# Side-chain swaps in an antibody Fv against a Streptomyces ABM domain protein

The target is an ABM domain-containing protein from Streptomyces, whose residues appear here without a prefix: MAIAVNIHWQEITPDLYETARSRVRWDEDVPDGLVLHASWFDGGLHVLDVWESEGQFSTFIAERIAPVLKGELNVQSDPQVTMSPLHRHFVVQQAGGAA

The starting Fv, with heavy (H:) and light (L:) chains each numbered sequentially, is: VH: QVQLVQSGAEVKKPGSSVKVSCKASGGTLSGSIVSWVRQAPGQGLEWMGWISPKYGYTNYAQKFQGRVIITADESSNTAYMELNSLKSEDTAVYYCAKLQYDDDDKDGYDDDELSYIWGQGTMVTVSS VL: DIVLTQTPLSLPVSLGDQASISCRSSQSLDSDPLLYSLHWYLQKPGQSPKLLIYKVSNRFSGVPDRFSGSGSGTDFTLKISRVEAEDLGVYFCSQIDFDPQLTFGAGTKLELK

Backbone model:
């Protein structure tokens, strides 16, 4: 079942996020089941993800995120994570060549 | 269905090392973490560490840091746990366990099952 | 680190009795979900642990409906409505934290009086 995931991780700064992204490479070695990833900063890191299943999200966190952030980058805290059944998602695409 | 088959029982002398294997069949070892857990006779379960077979990341329980080495070989579909400098206290059954996700909502059901699939265990006896 | 405390450590029963086993965590497990969620295992002598209940209250495939799990926050309970001989053994509560370490309770031995 597809899920919407909200993450708030107060300890994560923009620099730490970019370091984690370069190490984990979730945007190049895309994990199975990831549909949408958006992030912003407001009192720490906020993430909105859409995944095809909770298990794919949890496996990605356990196998790829935790080792890098907790193991290599010494992040001390855990994120606040909320998951809900996905009702609907829609992404607006812009037509050819227009960015 | 993934099954984990471990190597056979071993008898070791104090000060030596043991390397236990855990082979996945009916599926792949990769795609999730593999944990090693031991159980001394009459005692509870004690987590030793885990490996991400595809990415090679490991995490070791502090008690075993410096004595345990967990590895994986994707080509043989096998994980390994090596415990060095054995003591009589290391006499235990050693289990591998693979974190498994079962998404059966292909038919509209929404329950994900996140669980461990356990190997049969390997008895390691450390005695003079 | 999360600590799981089980009570009782030994639970003598007669066949047909109700049984109730408690697991208390040192931190709330109410934040979401698979990684912090509470699971129950049964280990019979000479066997590896077998999953009974996942995510607090969901019976694993093939587990009889006489087994039920409940709880939230720090307090969780496994109930057996009518104990059968095949239910004897040691019950463990367990969870995976964000590190992701496996954590186990000390176990509750369900045994005949």
């Amino acid at each position: 079942m597809a899920i919407a995931v909200n993450i708030h991780w107060q300890e994560i700064t923009p620099d730490l996020y970019e370091t984690a992204r370069s190490r984990v490479r979730w945007d190049e070695d895309v994990p199975d089941g990831l549909v949408l990833h958006a992030s912003w900063f407001d009192g720490g890191l906020h993430v909105l993800d859409v995944w095809e299943s909770e298990g794919q999200f949890s496996t990605f966190i356990a196998e790829r995120i935790a080792p890098v952030l907790k193991g290599e980058l010494n992040v001390q805290s855990d994120p606040q994570v909320t998951m809900s059944p996905l009702h609907r998602h829609f992404v607006v695409q812009q037509a050819g060549g227009a960015a | 269905q993934v099954q984990l088959v471990q190597s056979g029982a071993e008898v070791k002398k104090p000060g030596s090392s043991v390397k236990v294997s855990c082979k996945a069949s009916g599926g792949t070892l990769s795609g999730s973490i593999v944990s090693w857990v031991r159980q001394a006779p009459g005692q509870g379960l004690e987590w030793m560490g885990w490996i991400s077979p595809k990415y090679g990341y490991t995490n070791y329980a502090q008690k075993f840091q410096g004595r345990v080495i967990i590895t994986a070989d994707e080509s043989s579909n096998t994980a390994y746990m090596e415990l060095n400098s054995l003591k009589s206290e290391d006499t235990a059954v050693y289990y591998c366990a693979k974190l498994q996700y079962d998404d059966d909502d292909k038919d509209g059901y929404d329950d994900d099952e996140l669980s461990y699939i356990w190997g049969q265990g390997t008895m390691v006896t450390v005695s003079s | 680190d999360i600590v799981l405390t089980q009570t009782p450590l030994s639970l003598p029963v007669s066949l047909g009795d109700q049984a109730s086993i408690s697991c208390r965590s040192s931190q709330s497990l109410d934040s979401d979900p698979l990684l912090y969620s509470l699971h129950w295992y049964l280990q019979k002598p000479g066997q590896s642990p077998k999953l009974l209940i996942y995510k607090v209250s969901n019976r694993f495939s093939g587990v009889p409906d006489r087994f039920s799990g409940s709880g939230s926050g720090t307090d969780f309970t496994l109930k057996i409505s009518r104990v059968e001989a095949e239910d004897l053994g040691v019950y463990f509560c367990s969870q995976i934290d964000f590190d992701p370490q496996l954590t186990f309770g000390a176990g509750t031995k369900l045994e005949l009086k």

All structures and effects described here come from computation, not from experimental measurement.

## 1. H:p.Pro53Lys/H:p.Asp110Met

H:Pro53, in CDR-H2, grazes target Glu63, and H:Asp110, in CDR-H3, rests against Met1. The predicted effect is strongly negative. The mutant cannot be placed reliably, so no contacts explain the loss, though removing proline may loosen its loop.

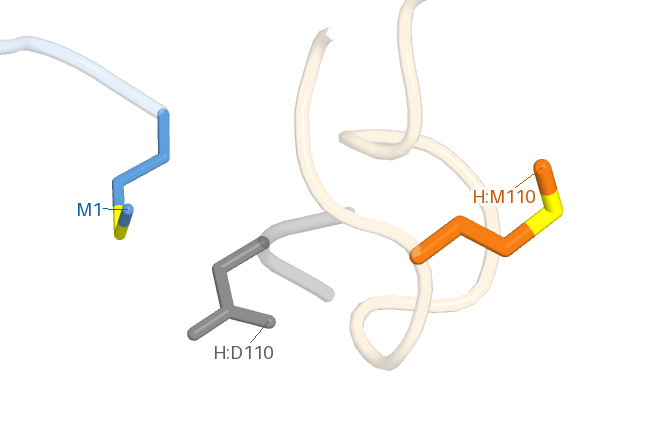
H:p.Asp110Met near target Met1, overlaid on the earlier pose, with the old side chain gray, the new one orange and target residues blue. Only one of the repeated predictions is pictured each time, with dashes for its possible hydrogen bonds; only those that persist from model to model count as bonds in the text.

## 2. H:p.Tyr55Phe/L:p.Phe98Gln

H:Tyr55 hydrogen-bonds to Asp29 and Arg64 and touches Glu63. L:Phe98, in CDR-L3, covers Ile61, Asp78 and Pro79. The pair is predicted to destabilize the complex severely, and the binding mode becomes uncertain. Either the lost hydroxyl or a polar amide beside Ile61 and Pro79 could be responsible.

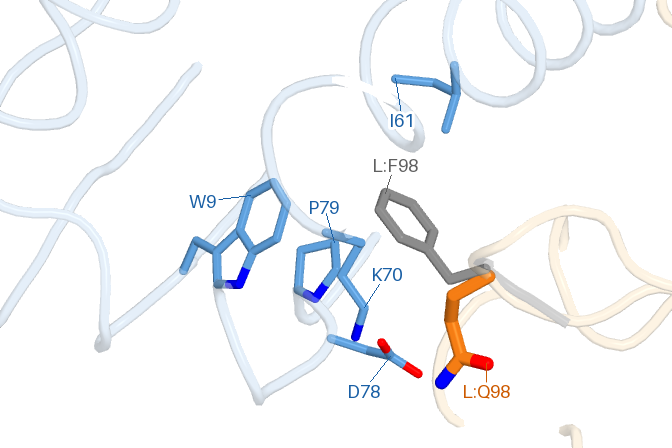
L:p.Phe98Gln overlaid on the earlier pose, with target Ile61, Lys70, Asp78 and Pro79.

## 3. H:p.Ser32Val/L:p.Leu34Ile

H:Ser32, in CDR-H1, brushes Thr59 and Glu63. L:Leu34, in CDR-L1, contacts Glu54 and Ser58, and its backbone hydrogen-bonds to Glu54. The result is a predicted loss. Valine settles against Thr59, but isoleucine keeps only Ser58. Branching so near the backbone may disturb the bond to Glu54.

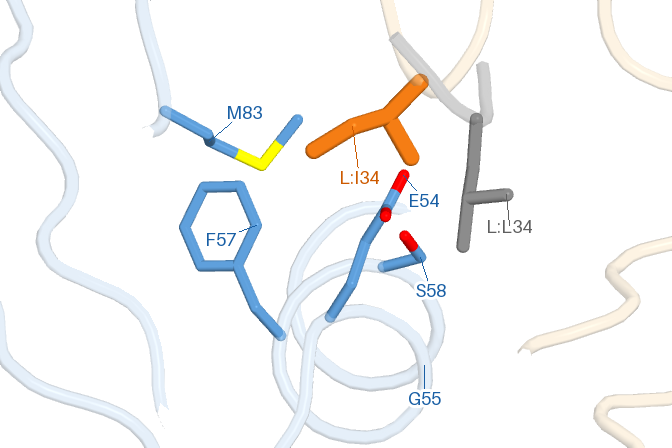
L:p.Leu34Ile with target Glu54, Phe57 and Ser58.

## 4. H:p.Trp50Met/L:p.Pro33Thr

H:Trp50 leans on Pro67, and L:Pro33 on Met83. The predicted effect is positive, making this the best design so far. Methionine keeps Pro67, while threonine reaches Val81 as well as Met83. H:Ile33, H:Tyr57 and L:Tyr36 also add contacts, although H:Ser52 loses a hydrogen bond to Glu63. Broader packing may explain the gain, but neither swap can claim it alone.

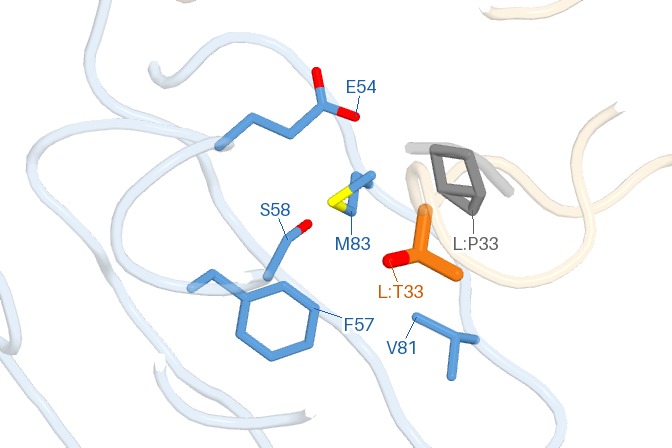
L:p.Pro33Thr with target Phe57, Val81 and Met83.

## 5. L:p.Thr33Leu

The newly placed L:Thr33 sits against the strand residues Val81 and Met83. This single swap is predicted to stabilize the complex and is carried forward. Leucine has the same partners, so the likely benefit is a larger, fully nonpolar side chain fitting their greasy surface better. The gain comes even though H:Asp110 leaves Met1.

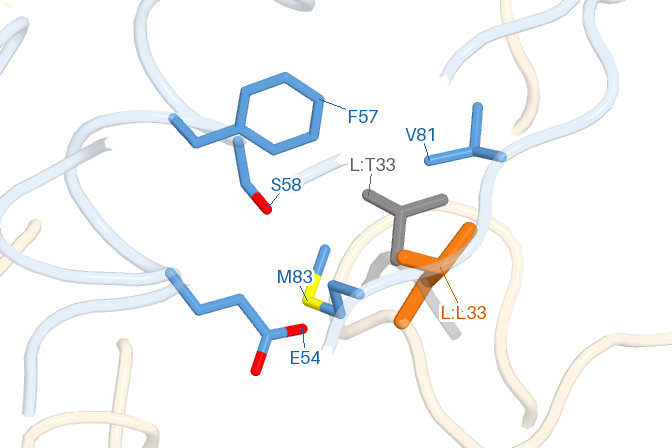
L:p.Thr33Leu with target Phe57, Val81 and Met83.

## 6. H:p.Asp110Gly/L:p.Lys55His

H:Asp110 now has no steady partner, while L:Lys55, in CDR-L2, forms a salt bridge with Glu54. The pair is predicted to be harmless but no better, and is not kept. Neither new residue holds on to the target. The salt bridge may be worth little, or a new hydrogen bond from H:Asp112 to the Gly55 backbone may compensate.

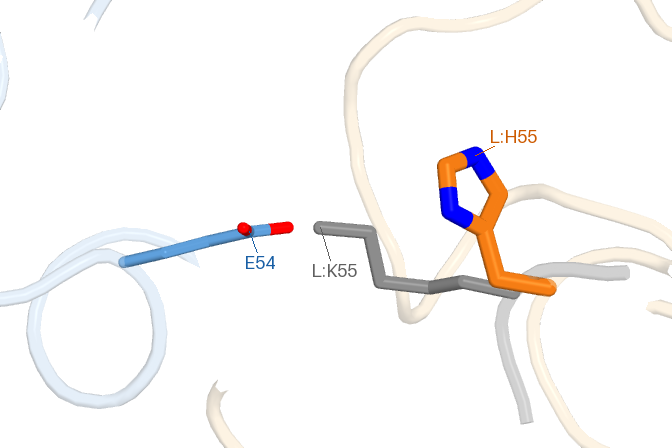
L:p.Lys55His with target Glu54.

## 7. L:p.Leu35Phe/L:p.Pro100Leu

L:Leu35 touches Ile61 and L:Pro100 touches Ala62, neighbors on a target helix. Together the swaps give a predicted gain and become part of the best design so far. Phenylalanine spans Ser58, Ile61 and Ala62, and leucine extends to Ala66. Small helix residues plausibly leave room for bulky nonpolar partners. Meanwhile, H:Ser52 trades Glu63 for Pro67, H:Tyr55 gains Pro67 and H:Met50 loses it, and H:Lys54 approaches the like-charged Arg64.

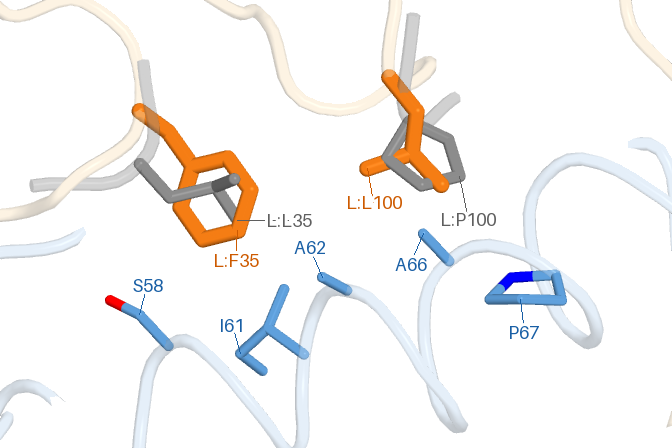
L:p.Leu35Phe/L:p.Pro100Leu with target Ser58, Ile61, Ala62 and Ala66.

## 8. L:p.Phe35Thr/L:p.Leu100Tyr

L:Phe35 and L:Leu100 together cover the helix face from Ser58 to Ala66. Replacing both brings a large predicted loss. Threonine makes no lasting contact, tyrosine keeps Ala62 but loses Ala66, and the binder shifts. A new hydrogen bond from that tyrosine to the Ser58 backbone seems a poor substitute for the lost nonpolar cover.

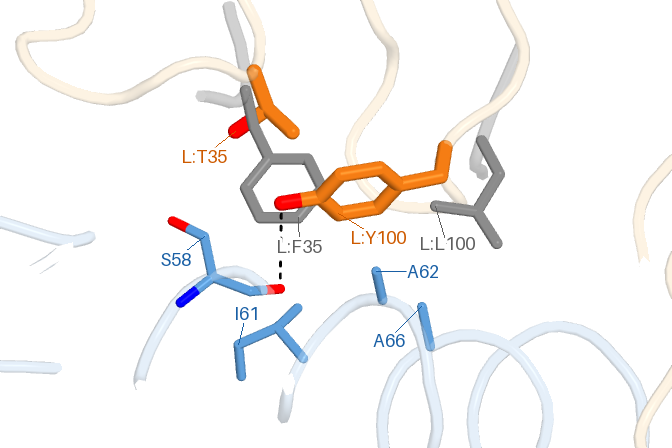
L:p.Phe35Thr/L:p.Leu100Tyr with target Ser58, Ile61, Ala62 and Ala66.

## 9. H:p.Tyr101Ser/L:p.Leu33Asn

H:Tyr101, in CDR-H3, lies along Gly55, Gln56 and Thr59. In the best design so far, L:Leu33 reaches Glu54 and Phe57 besides Val81 and Met83. The predicted effect is about neutral, and neither swap is kept. Asparagine retains only Met83, but serine hydrogen-bonds to Glu63 and L:Leu34 adds packing against Glu54 and Ser58. These gains may offset the losses, so leucine at L:33 appears useful without being essential.

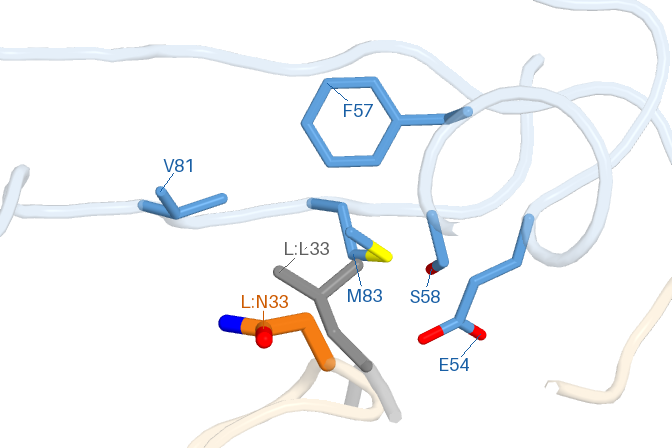
L:p.Leu33Asn with target Glu54, Phe57, Val81 and Met83.

## 10. H:p.Leu114Gly/L:p.Phe35Gly

H:Leu114, in CDR-H3, contacts Ser58 and Thr59, next to the patch under L:Phe35. This mutant is predicted to be very harmful. H:Gly114 has no steady partner, L:Gly35 only skims Glu54 and Ser58, and L:Leu33 moves from Met83 toward Trp9, Ile61 and Pro79. Stripping both side chains probably uncovers the helix and makes the loops floppier.

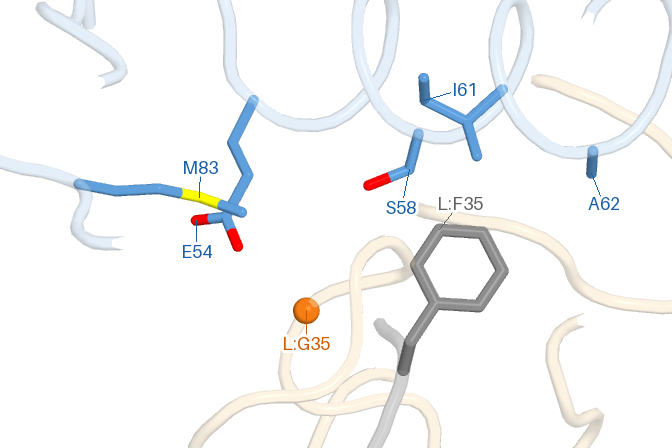
L:p.Phe35Gly with target Glu54, Ser58, Ile61 and Ala62.

## 11. L:p.Asp32Arg/L:p.Phe98Met

L:Asp32 rests on Met83, and L:Phe98 on Ile61, Asp78 and Pro79. The swaps are predicted to destabilize the complex. Arginine hydrogen-bonds to the Met83 backbone and methionine keeps the ring's partners, but L:Phe35, L:Lys55 and L:Asp99 each lose some packing. A flexible chain may fill the L:98 site less well than a flat ring, though the charge reversal could also be at fault.

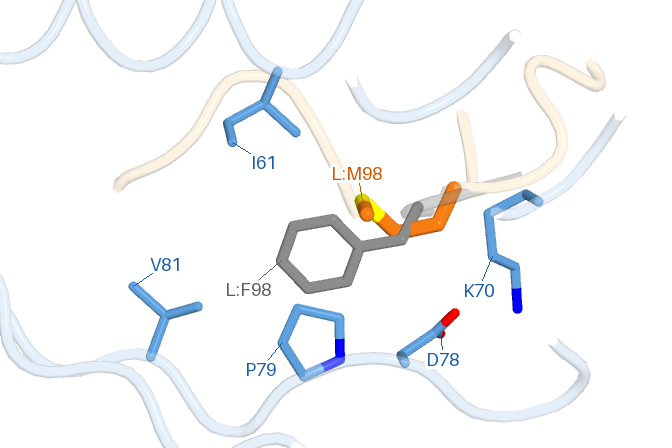
L:p.Phe98Met with target Ile61, Asp78 and Pro79.

## 12. H:p.Tyr57Met/L:p.Tyr36His

H:Tyr57, in CDR-H2, lies over Pro67 and Gly71, and L:Tyr36 touches and hydrogen-bonds to Asp78. The predicted effect is negative. Methionine keeps both partners, but the shorter histidine hardly reaches Asp78, and L:Asp99 loses its salt bridge to Lys70. Weakening these polar links is a plausible cause, as is losing the ring at H:57.

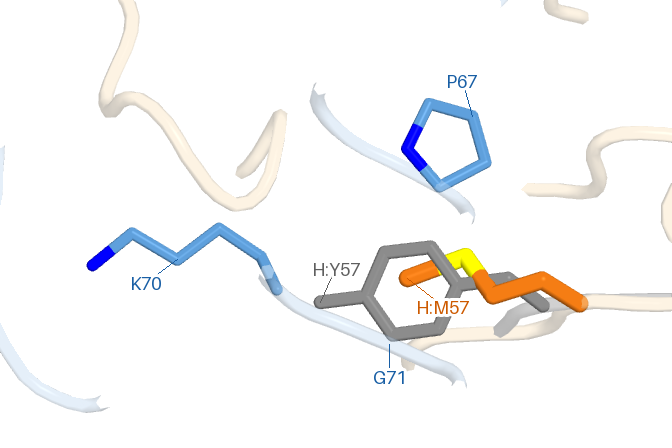
H:p.Tyr57Met with target Pro67, Lys70 and Gly71.

## 13. L:p.Leu33Val/L:p.Leu100Gln

L:Leu33 contacts Glu54, Phe57, Val81 and Met83, while L:Leu100 covers Ala62 and Ala66. Here the outcome is a predicted loss. Valine keeps only Met83, and glutamine only Ala62. Since mutant 9 tolerates a similar retreat at L:33, suspicion leans toward the polar glutamine over the alanines, although the different partner swaps leave this unsettled.

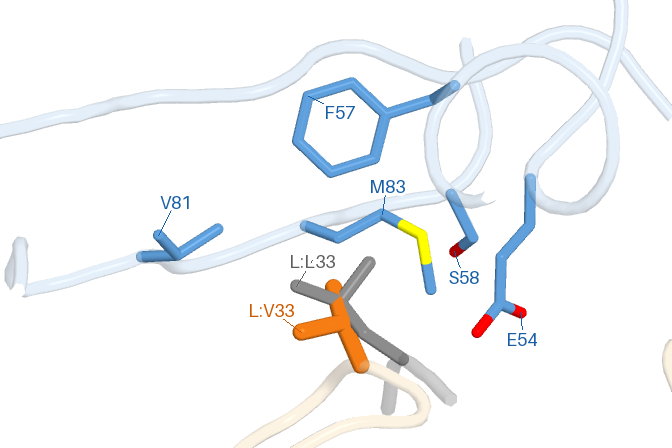
L:p.Leu33Val with target Glu54, Phe57, Val81 and Met83.

## 14. H:p.Tyr55Phe/L:p.Phe98Tyr

H:Tyr55 now lies against Arg64, Pro67 and Val68 without its original hydrogen bonds, and L:Phe98 still covers Ile61, Asp78 and Pro79. The predicted effect is essentially nil, so the best design so far stays. Both rings keep their partners, suggesting that the ring matters more than the hydroxyl. This also points to L:Gln98 as the trouble in mutant 2, though H:Tyr55 was making hydrogen bonds in that background.

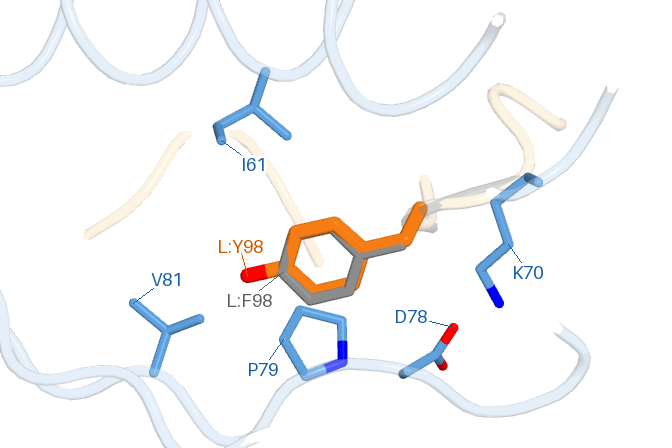
L:p.Phe98Tyr with target Ile61, Asp78 and Pro79.

## 15. H:p.Ser32Asn/H:p.Asp112Asn

H:Ser32 lightly touches Glu63, and H:Asp112 hydrogen-bonds to Ser53. This combination is predicted to be harmful. H:Asn32 gains a hydrogen bond to Glu63, but H:Asn112 loses hold of the target, and the L:Asp99 salt bridge to Lys70 disappears. A neutral amide may be a weaker partner for Ser53, but mutant 9 loses that bond at no net cost, so it may not be the whole explanation.

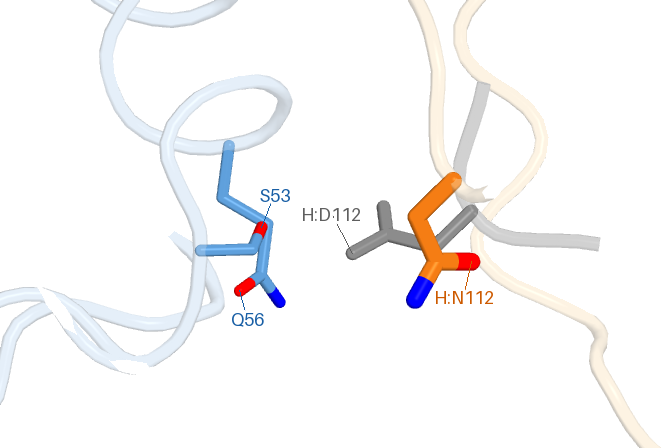
H:p.Asp112Asn with target Ser53 and Gln56.

## 16. H:p.Tyr57Asp

H:Tyr57 lays its ring across Pro67 and Gly71. The swap is predicted to destabilize the complex. Aspartate keeps Pro67 and forms a salt bridge with Arg23, but it loses Gly71 and sits near the like-charged Glu72. H:Ser52 and H:Tyr55 also leave Pro67. Repulsion and reduced packing probably outweigh the new ion pair.

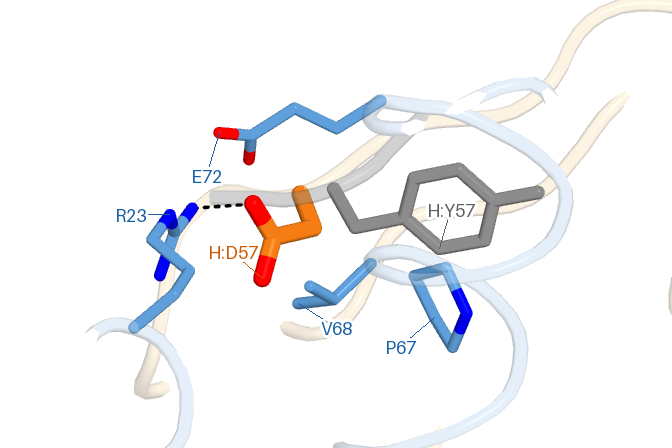
H:p.Tyr57Asp, with the old binder overlaid on the new pose, beside target Arg23, Pro67, Val68 and Glu72.

## 17. L:p.Leu33Ala/L:p.Phe98Ile

L:Leu33 covers the patch around Phe57, Val81 and Met83, and L:Phe98 the one around Ile61 and Pro79. The predicted loss is large. Alanine only brushes Glu54 and Met83. Isoleucine keeps the ring's partners and adds Lys70, but H:Tyr101 and H:Leu114 both lose Thr59. Shrinking one side chain while reshaping the other probably unseats the wider interface.

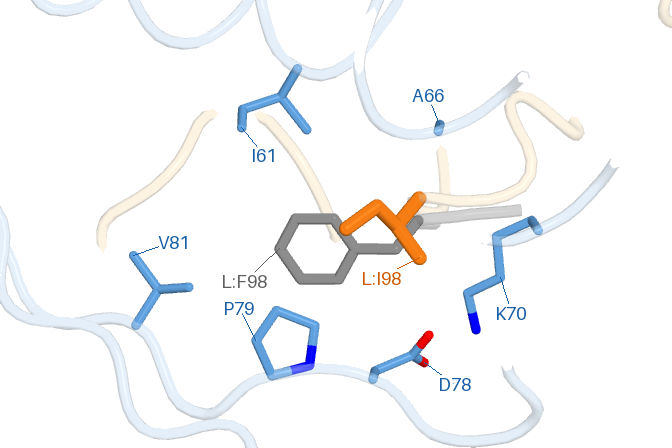
L:p.Phe98Ile with target Ile61, Lys70, Asp78 and Pro79.

## What the predictions favor

The best design overall is mutant 7, which carries H:p.Trp50Met/L:p.Pro33Leu/L:p.Leu35Phe/L:p.Pro100Leu. It has a confidently modelled interface and a large predicted gain over the start.

Its sequence is: VH: QVQLVQSGAEVKKPGSSVKVSCKASGGTLSGSIVSWVRQAPGQGLEWMGMISPKYGYTNYAQKFQGRVIITADESSNTAYMELNSLKSEDTAVYYCAKLQYDDDDKDGYDDDELSYIWGQGTMVTVSS VL: DIVLTQTPLSLPVSLGDQASISCRSSQSLDSDLLFYSLHWYLQKPGQSPKLLIYKVSNRFSGVPDRFSGSGSGTDFTLKISRVEAEDLGVYFCSQIDFDLQLTFGAGTKLELK

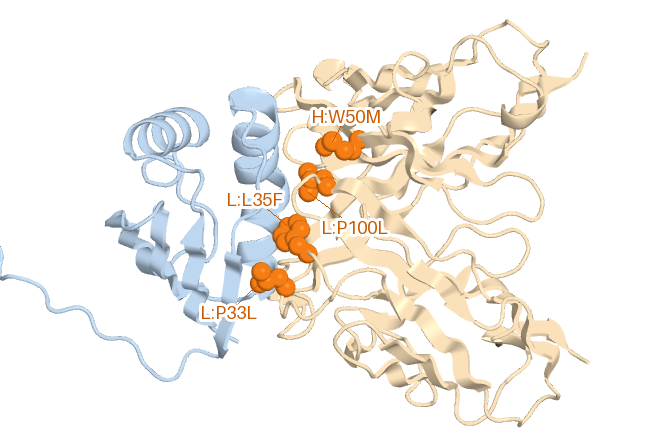
The final complex, with the target pale blue, the binder pale orange and the side chains that differ from the start as orange spheres.

The predictions favor broad nonpolar cover of the target helix face at Ser58, Ile61, Ala62 and Ala66. Phenylalanine at L:35 and leucine at L:100 supply it, with H:Leu114 alongside. Leucine at L:33 suits the neighboring Phe57, Val81 and Met83 patch and is the only swap shown to help by itself, although asparagine is tolerated in one pairing.

Aromatic rings are favored at L:98, over Ile61 and Pro79, and at H:57, over Pro67 and Gly71. Tyrosine and phenylalanine look interchangeable at L:98 and H:55 in the final background. Among polar contacts, the L:Leu34 backbone to Glu54, L:Tyr36 to Asp78 and L:Asp99 to Lys70 seem worth preserving, while the L:Lys55 salt bridge looks dispensable.

The models argue against tiny side chains at L:35, polar ones at L:100, nonaromatic ones at L:98 and aspartate at H:57. Most of this evidence comes from paired swaps, so individual contributions remain inferences. Against this target, a new hydrogen bond or salt bridge seldom makes up for lost packing in the predictions.